Computational notebook: redesigning a 72-residue minibinder against the monooxygenase YgiN

The target is the quinol monooxygenase YgiN from Frondihabitans; the sequence shown may be only one domain of it.

Target sequence: MTMTVLLEMTLNTDVAGATEVIREVLTQTRDREGNTGIDILIDDDDPSKIVIVESWATVEARTAYAEWRQTPEGANRLGSIMAAPPVFRTFTEGIEL
Starting binder: GEIREISEEEAEEILERLRDEIKFRREAGGARIVFAYDEEEDIWYYLFIEEGKAWLYPAETEEEALEFVDAA

The two are predicted to dock like this:
């Protein structure tokens, strides 16, 4: 069962280097087994609003990735560039056209 | 809660005050990530500490603070 995850974040605009942090962390995500794509989208009206779209071949692959992020090797600093806690949304069902 | 910038010195003072209440520490990207509970204020602090400065988020619940840690 494929899975799509939306990570919705608001950048702390007082932090320099946010783009570099995003690239570092999401490159690791893209390279994880079972990831099939990453899109990093900037809101047209508010450039501090970022949506990251994660595509996963299976729910199990995303679960393993989340567990890896809980280990020292998977530690990341993405939270350091956010003004507030992120919002995650997950999708395993959809409507085909 | 609302994220704010504090000095590295101010962050170390908070960590010393709360040293027995630190829930975990991690390092990533050349910075320290610390999560601690202030029992007197009933506030969960998420701290991100870099050379020369730090960022503090005072969360009302443990779950709110952990969302920053699990942000990827």
């Amino acid at each position: 069962m494929t899975m799509t995850v939306l990570l919705e974040m608001t950048l702390n605009t007082d932090v320099a280097g946010a783009t570099e942090v995003i690239r570092e962390v999401l490159t690791q995500t893209r390279d994880r087994e079972g990831n099939t794509g990453i899109d990093i989208l900037i809101d047209d009206d508010d450039p501090s609003k970022i949506v990251i779209v994660e595509s996963w071949a299976t729910v199990e692959a995303r679960t393993a990735y989340a567990e890896w992020r809980q280990t020292p090797e998977g530690a990341n600093r993405l939270g350091s560039i956010m003004a507030a806690p992120p919002v995650f949304r997950t999708f395993t069902e959809g409507i085909e056209l | 809660g609302e994220i704010r910038e504090i000095s590295e010195e101010e962050a170390e003072e908070i960590l010393e005050r709360l040293r027995d209440e630190i829930k975990f520490r991690r390092e990533a990207g050349g910075a320290r990530i610390v999560f601690a509970y202030d029992e007197e204020e009933d506030i969960w602090y998420y701290l991100f500490i870099e050379e020369g400065k730090a960022w503090l988020y005072p969360a009302e619940t443990e779950e709110e603070a952990l969302e920053f840690v699990d942000a990827a």

Every structure here is computed, and the effect of each sequence change is read from how a structure prediction model rates the interface; nothing is measured.

The site on the target is largely nonpolar. Its loops supply Ala75, Met82, Ala83, Ala84, Pro85 and Pro86, with Leu78 and Gly79 in a helix nearby. Polar groups sit among them: Arg77 carries a positive charge, and Gln70, Asn76 and Ser80 can hydrogen-bond. In the starting model, the binder's Phe68, on its second helix, lies against target Gly79, Ala84 and Pro85. Its strands supply Phe48 against Ser80, Glu50 in a salt bridge with Arg77, and Trp55 near Asn12. Each variant below is built on the running best, which at first is this starting design.

1. The first variant combines four mutations: Arg26 to Tyr, Ala28 to Ile, Glu64 to Gly and Phe68 to Tyr. Arg26 hydrogen-bonds the backbone of target Gln70 and rests on Ala75. Ala28 touches Ala75, Asn76 and Arg77, Glu64 only grazes Pro85, and Phe68 covers Gly79, Ala84 and Pro85. Tried together; binding to the target drops sharply, per model. The running best is unchanged. The model does not place this variant reliably, so no new contacts can be read. One possible factor is the polar hydroxyl that Tyr68 brings to a nonpolar surface, but the four mutations are not separated.

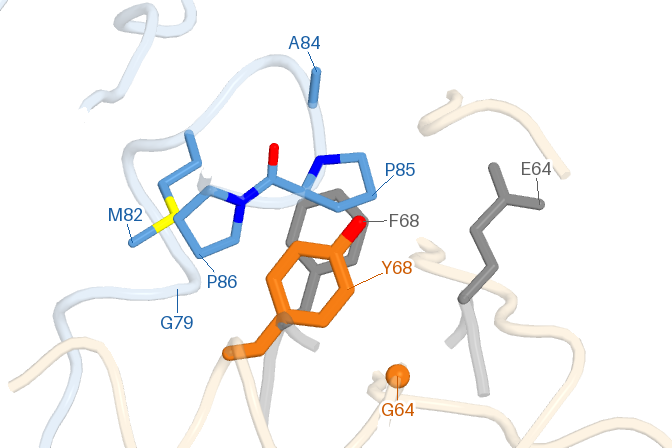
Close-up of Phe68 to Tyr and Glu64 to Gly, with the old side chains in gray, the new ones in orange and target residues Gly79, Met82, Ala84, Pro85 and Pro86 in blue. Only one of the repeated predictions is pictured each time, with dashes for its possible hydrogen bonds; the text counts only contacts that most of the models share.

2. This variant carries Ala31 to Leu, Glu50 to Asp and Leu66 to Lys. Ala31 only brushes target Arg77, Glu50 forms the salt bridge with that same Arg77, and Leu66, on the second helix, has no steady contact with the target. Affinity annotation (Ala31 to Leu, Glu50 to Asp, Leu66 to Lys): predicted decline from the running best. None of the three is kept. The predicted pose is too uncertain to show what the new side chains do. Lys66 may be a burden, since it puts a charge where a nonpolar side chain was, but the trial cannot assign the loss.

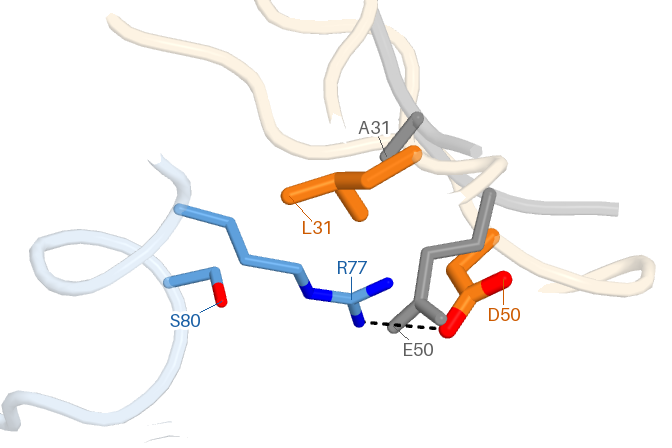
Close-up of Ala31 to Leu and Glu50 to Asp, with target residues Arg77 and Ser80.

3. Here Ala31 to Leu is paired with Phe48 to Leu. Ala31 still only brushes target Arg77, while Phe48, on the fourth strand, lies against Ser80. One would expect the double variant, compared with the running best, to bind the target much more weakly. Both mutations are dropped. The model settles on no trustworthy arrangement, and the earlier contacts do not explain so large a loss.

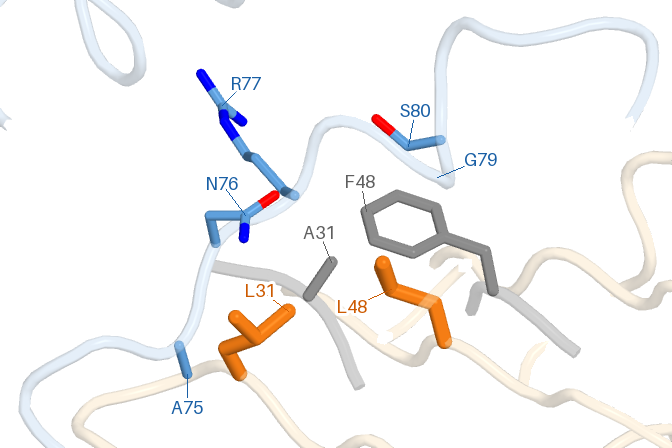
Close-up of Phe48 to Leu and Ala31 to Leu, with target residues Ala75, Asn76, Arg77, Gly79 and Ser80.

4. Three mutations come together: Glu64 to Asp, Phe68 to Ile and Ala72 to Lys. Glu64 grazes target Pro85, Phe68 covers Gly79, Ala84 and Pro85, and Ala72, at the binder's last position, touches Arg69. The modeled complex suggests that this set, versus the running best, greatly loosens binding to the target. The running best stands. Again the new contacts cannot be read with confidence. Ile68 is nonpolar but lacks the aromatic ring of Phe, which may matter beside a proline; the other two mutations could equally contribute.

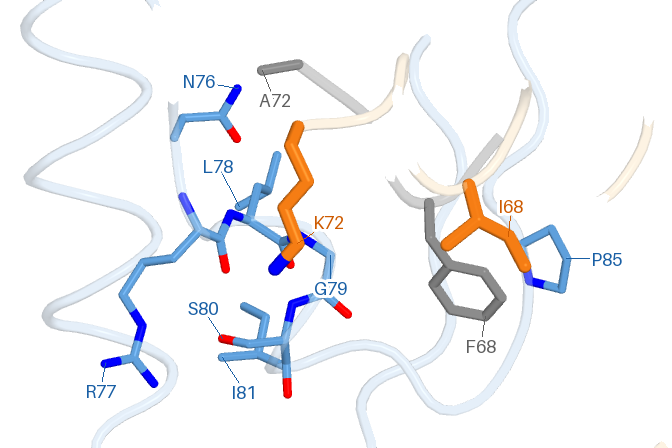
Close-up of Ala72 to Lys and Phe68 to Ile, the variant laid onto the earlier design's pose, with target residues Asn76, Arg77, Leu78, Gly79, Ser80, Ile81 and Pro85.

5. A single mutation, Glu67 to Pro, changes a second-helix residue that lies against target Pro85. In silico, Glu67 to Pro should raise affinity for the target. It joins the running best, and being alone, it owns the gain. Pro67 now touches both Pro85 and Pro86. The backbone of Ala72 gains a hydrogen bond to target Tyr65, while Ala71 loses its contact with Pro86. The likely reason is that an uncharged, nonpolar side chain suits a pair of prolines better than a charged one.

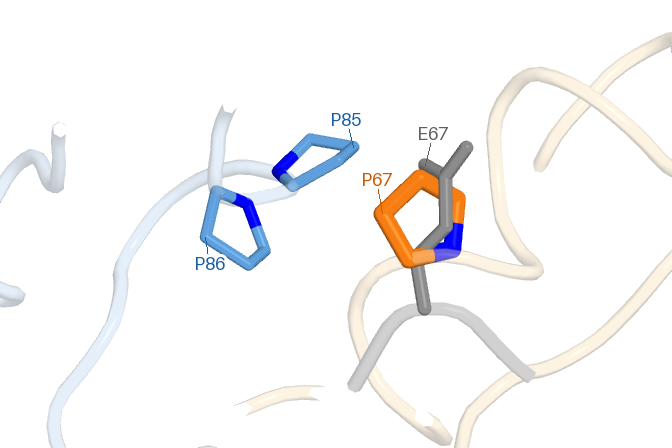
Close-up of Glu67 to Pro, with target residues Pro85 and Pro86.

6. Phe48 to Leu is tried with Ala72 to Gly. Phe48 now lies against target Arg77 and Ser80, and the backbone of Ala72 hydrogen-bonds Tyr65. Tried as a pair; binding to the target drops, per model. Neither mutation is carried forward. With no dependable pose for the variant, the contacts do not say which change is responsible.

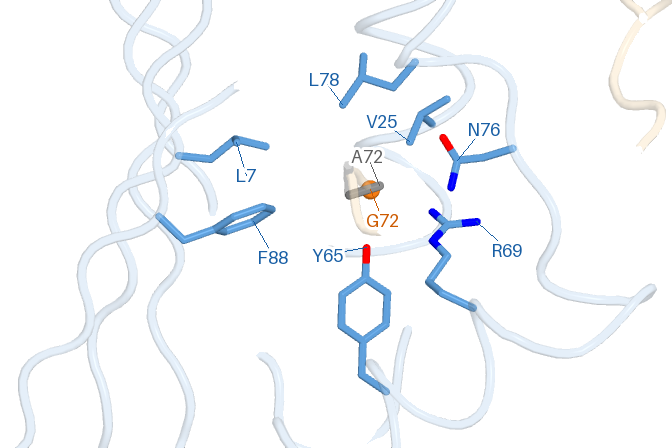
Close-up of Ala72 to Gly, with target residues Leu7, Val25, Tyr65, Arg69, Asn76, Leu78 and Phe88.

7. Four mutations are made: Ile3 to Met, Phe24 to Leu, Ala31 to Leu and Asp70 to Ile. Ile3 rests on target Ala83, Phe24 and Ala31 have no steady contact, and the binder's Asp70 barely reaches target Gln70 and Phe88. Affinity annotation (Ile3 to Met, Phe24 to Leu, Ala31 to Leu, Asp70 to Ile): predicted improvement over the running best. All four are kept. Met3 holds the contact with Ala83, Leu31 now lies against Arg77 and Ser80, and Ile70 lies against Phe88. Leu24 still touches nothing on the target. Swapping a charged side chain for a nonpolar one beside Phe88 plausibly helps, though the gain belongs to the group.

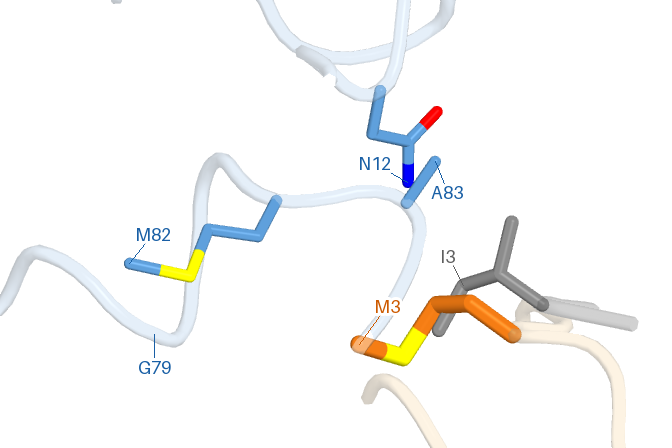
Close-up of Ile3 to Met, with target residues Asn12, Gly79, Met82 and Ala83.

8. This variant has Met3 to Tyr, Ala71 to Leu and Ala72 to Asp. Met3 rests on target Ala83, Ala71 lies against Phe88, and the backbone of Ala72 hydrogen-bonds Tyr65. One would expect the triple variant, compared with the running best, to bind the target far more weakly. All three are discarded. The model gives no reliable view of the new side chains. Tyr3 and Leu71 are both larger than what they replace and may crowd the interface, but Asp72 also brings a charge, and the effects cannot be separated.

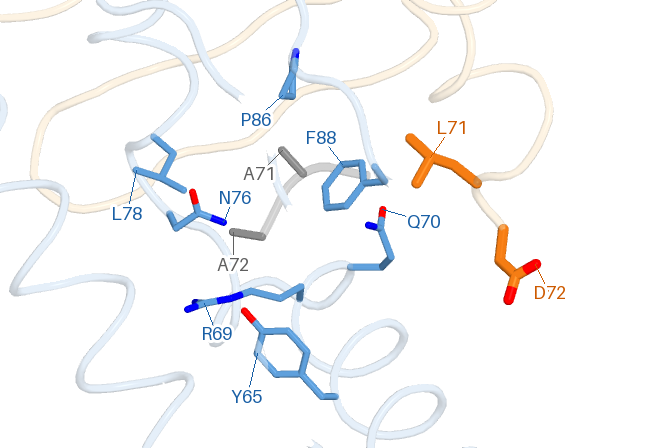
Close-up of Ala72 to Asp and Ala71 to Leu, the variant laid onto the earlier design's pose, with target residues Tyr65, Arg69, Gln70, Asn76, Leu78, Pro86 and Phe88.

9. Ala28 to Glu, Phe48 to Trp and Pro67 to Asn are combined. Ala28 touches target Ala75 and Asn76 and hydrogen-bonds Arg77 through its backbone. Phe48 lies against Gly79 and Ser80, and Pro67 against Pro85 and Pro86. The modeled complex suggests that this trio, versus the running best, loosens binding to the target by a wide margin. The running best is retained. No contacts can be trusted in the new model. Asn67 would set a polar amide against two prolines, which is one plausible cost among three changes.

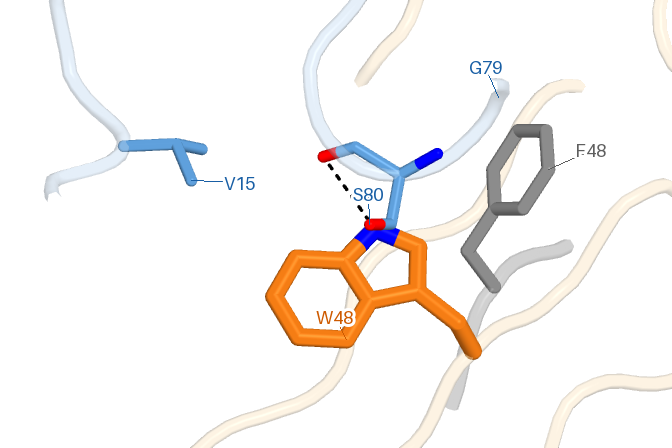
Close-up of Phe48 to Trp, with target residues Val15, Gly79 and Ser80.

10. Two neighbors on the fourth strand change: Phe48 to Leu and Glu50 to Asp. Phe48 lies against target Gly79 and Ser80, and Glu50 holds the salt bridge with Arg77. In silico, the pair should raise affinity for the target. Both mutations enter the running best. Leu48 touches Arg77 as well as Gly79 and Ser80, and Asp50 keeps the salt bridge. Leu31 shifts from Ser80 to Ala75 and Asn76, where Ala28 no longer makes contact. Asp preserves the negative charge that Arg77 favors, which probably explains why the shorter side chain is tolerated. Phe48 to Leu lost in two earlier combinations, so its value seems to depend on its surroundings.

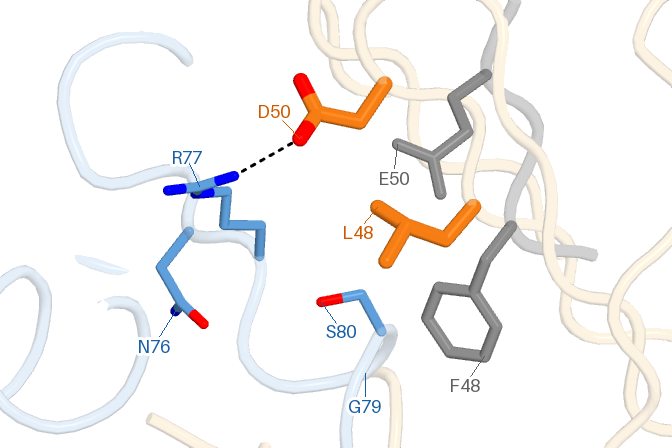
Close-up of Phe48 to Leu and Glu50 to Asp, with target residues Asn76, Arg77, Gly79 and Ser80.

11. Glu27 to Phe is paired with Trp55 to Gln. Glu27 barely meets target Pro72; Trp55 lies against Ser80 and hydrogen-bonds its backbone. Tried together; binding to the target drops, per model. Neither is kept. Phe27 still barely meets Pro72, and Gln55 keeps both the packing and the hydrogen bond at Ser80, so the listed contacts do not account for the loss. Losing the large aromatic surface of Trp may be part of it.

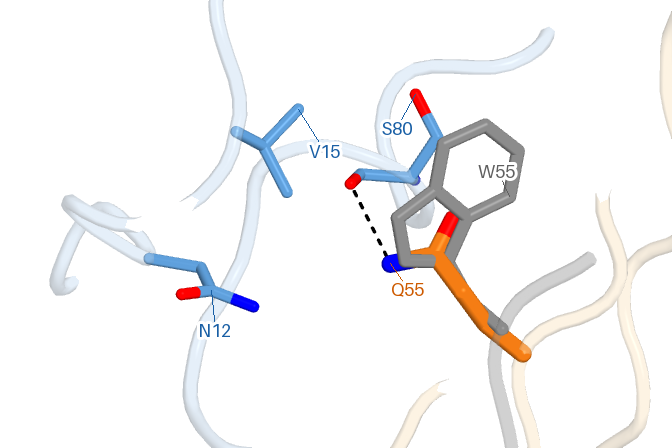
Close-up of Trp55 to Gln, with target residues Asn12, Val15 and Ser80.

12. Arg32 to Lys and Ala72 to Gly are tried together. Arg32 has no steady contact with the target, and the backbone of Ala72 hydrogen-bonds Tyr65. Affinity annotation (Arg32 to Lys, Ala72 to Gly): no predicted departure from the running best. The running best stays as it is. Lys32 remains clear of the target, while the backbone of Gly72 hydrogen-bonds both Thr29 and Tyr65. Both swaps are mild, one keeping a positive charge and the other removing only a methyl group, which fits the flat result.

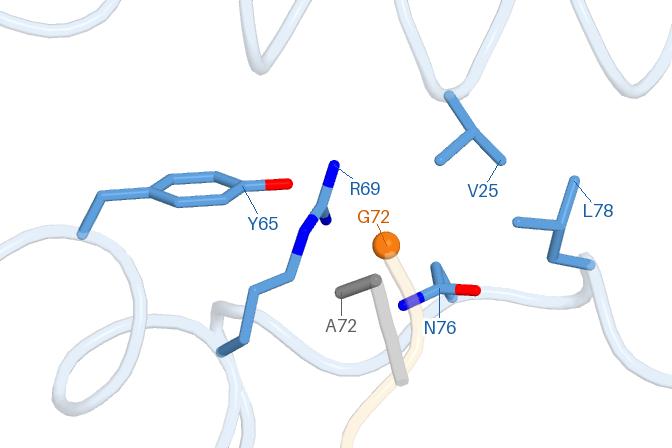
Close-up of Ala72 to Gly, with target residues Val25, Tyr65, Arg69, Asn76 and Leu78.

13. Glu27 to Lys comes with Phe68 to Arg. Glu27 barely meets target Pro72, while Phe68 now covers Met82, Ala84, Pro85 and Pro86. One would expect the double variant, compared with the running best, to bind the target much more weakly. Both are rejected. The variant has no dependable pose. Arg68 would bring a positive charge to a nonpolar surface, a likely cause, though Lys27 is not ruled out.

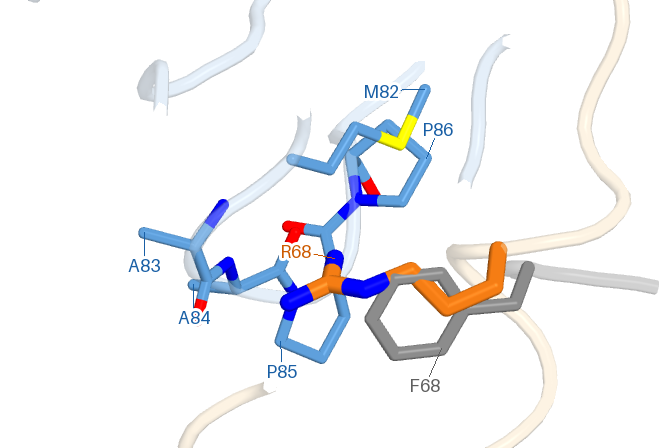
Close-up of Phe68 to Arg, the variant laid onto the earlier design's pose, with target residues Met82, Ala83, Ala84, Pro85 and Pro86.

14. Glu2 to Arg, Arg26 to Ile and Pro67 to Ala are made together. Glu2 barely touches target Ala83. Arg26 packs against Gln70 and hydrogen-bonds both its side chain and its backbone, and Pro67 lies against Pro85 and Pro86. The modeled complex suggests that this set, versus the running best, tightens binding to the target. All three are carried forward. Arg2 still barely touches Ala83, Ile26 gives up the hydrogen bonds but lies against Gln70 and Ala75, and Ala67 keeps only Pro86. Nonpolar contact from Ile26 may repay the lost hydrogen bonds; the trial does not isolate it.

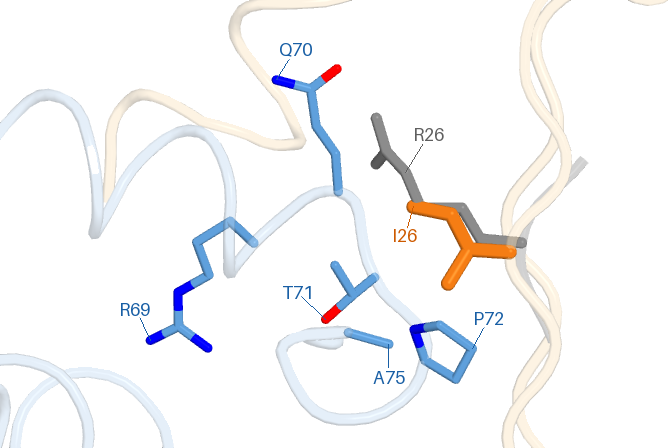
Close-up of Arg26 to Ile, with target residues Arg69, Gln70, Thr71, Pro72 and Ala75.

15. The variant combines Arg2 to Tyr, Trp55 to Ser and Glu64 to Ile. Arg2 barely touches target Ala83, Trp55 lies against Ser80, and Glu64 against Pro85. In silico, the three together should lower affinity for the target. They are not adopted. Tyr2 gains firmer contact with Ala83 and Ile64 stays on Pro85, but Ser55 barely reaches Ser80, and Tyr57 loses its contact with Ala84. The small Ser covers much less surface than Trp, which probably outweighs the gain at position 2.

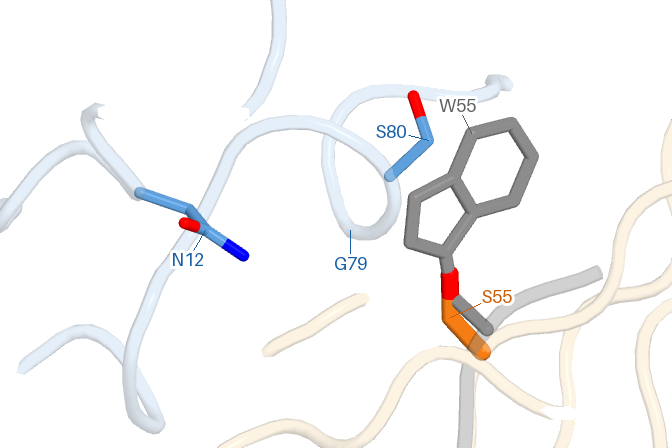
Close-up of Trp55 to Ser, with target residues Asn12, Gly79 and Ser80.

16. Ala72 to Gly is tested alone. The backbone of Ala72 hydrogen-bonds target Thr29 and Tyr65, and its side chain lies against Leu78. Tried by itself; binding to the target holds steady, per model. The running best keeps Ala72. Gly72 retains both backbone hydrogen bonds but loses the contact with Leu78, and Ala71 no longer touches Pro86 or Phe88. The methyl group at position 72 therefore seems to contribute little.

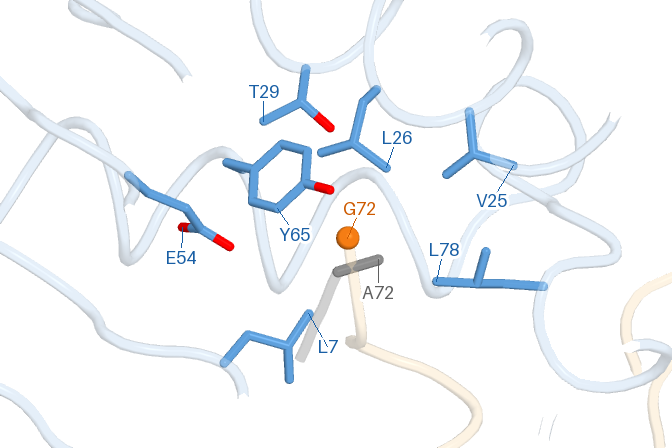
Close-up of Ala72 to Gly, with target residues Leu7, Val25, Leu26, Thr29, Glu54, Tyr65 and Leu78.

17. Phe35 to Ile, on the third strand, is joined by Glu60 to Lys, in a loop. Neither old residue has steady contact with the target. Affinity annotation (Phe35 to Ile, Glu60 to Lys): predicted improvement over the running best. Both are kept. Ile35 and Lys60 also stay clear of the target, and Ile26 loses its contact with Ala75, so the contacts do not explain the gain. Any benefit is presumably indirect.

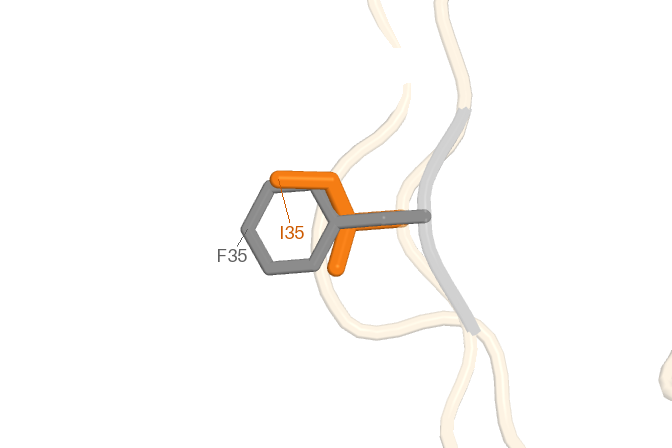
Close-up of Phe35 to Ile, with no target residue close enough to be drawn.

This last variant is the overall best, and its predicted binding is far stronger than that of the starting design.

Final binder: GRMREISEEEAEEILERLRDEIKLRIEAGGLRIVIAYDEEEDIWYYLLIDEGKAWLYPAKTEEEALAFVIAA

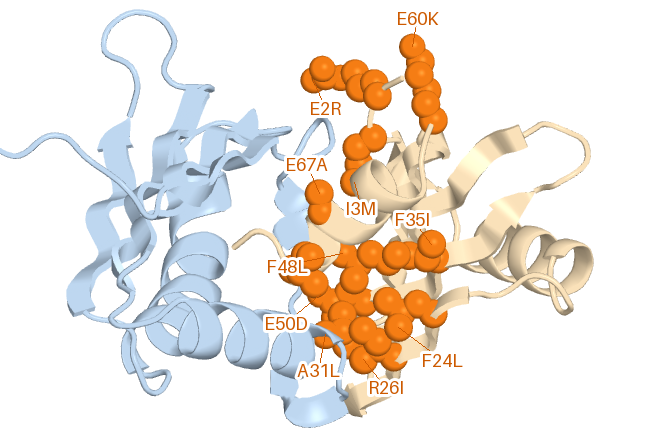
The whole final complex, with the target in pale blue, the binder in pale orange and the side chains that differ from the start shown as orange spheres.

What this target appears to want, as far as the predictions go, is a nonpolar face with one well-placed negative charge. Phe68 is the central contact, covering target Met82, Ala84, Pro85 and Pro86. Tyr, Ile and Arg there each came with a large predicted loss, always in company, so keeping Phe is the favored choice. Position 67, beside the same prolines, favors small or nonpolar side chains: Pro beat Glu on its own, Ala was accepted within a group, and Asn appeared in a losing one.

On the strands, position 50 needs a negative charge for target Arg77, and either Glu or Asp can supply it. Leu31 and Leu48 work together in the final design, although each also appeared in losing combinations, so they are best judged in context. Trp55 is worth keeping, since both variants that replaced it, with Gln or Ser, were predicted to be weaker. Ile26 is accepted against target Gln70, whereas Tyr there sat in a losing group.

At the binder's end, Ile70 replaced a charge in a winning group. Position 72 bonds through its backbone, so Ala and Gly serve about equally, while Lys and Asp appeared only in variants with large predicted losses. The predictions favor avoiding charged or polar side chains against the Met82 to Pro86 stretch, and being cautious with bulk at positions 3 and 71, where the evidence is a single combined variant.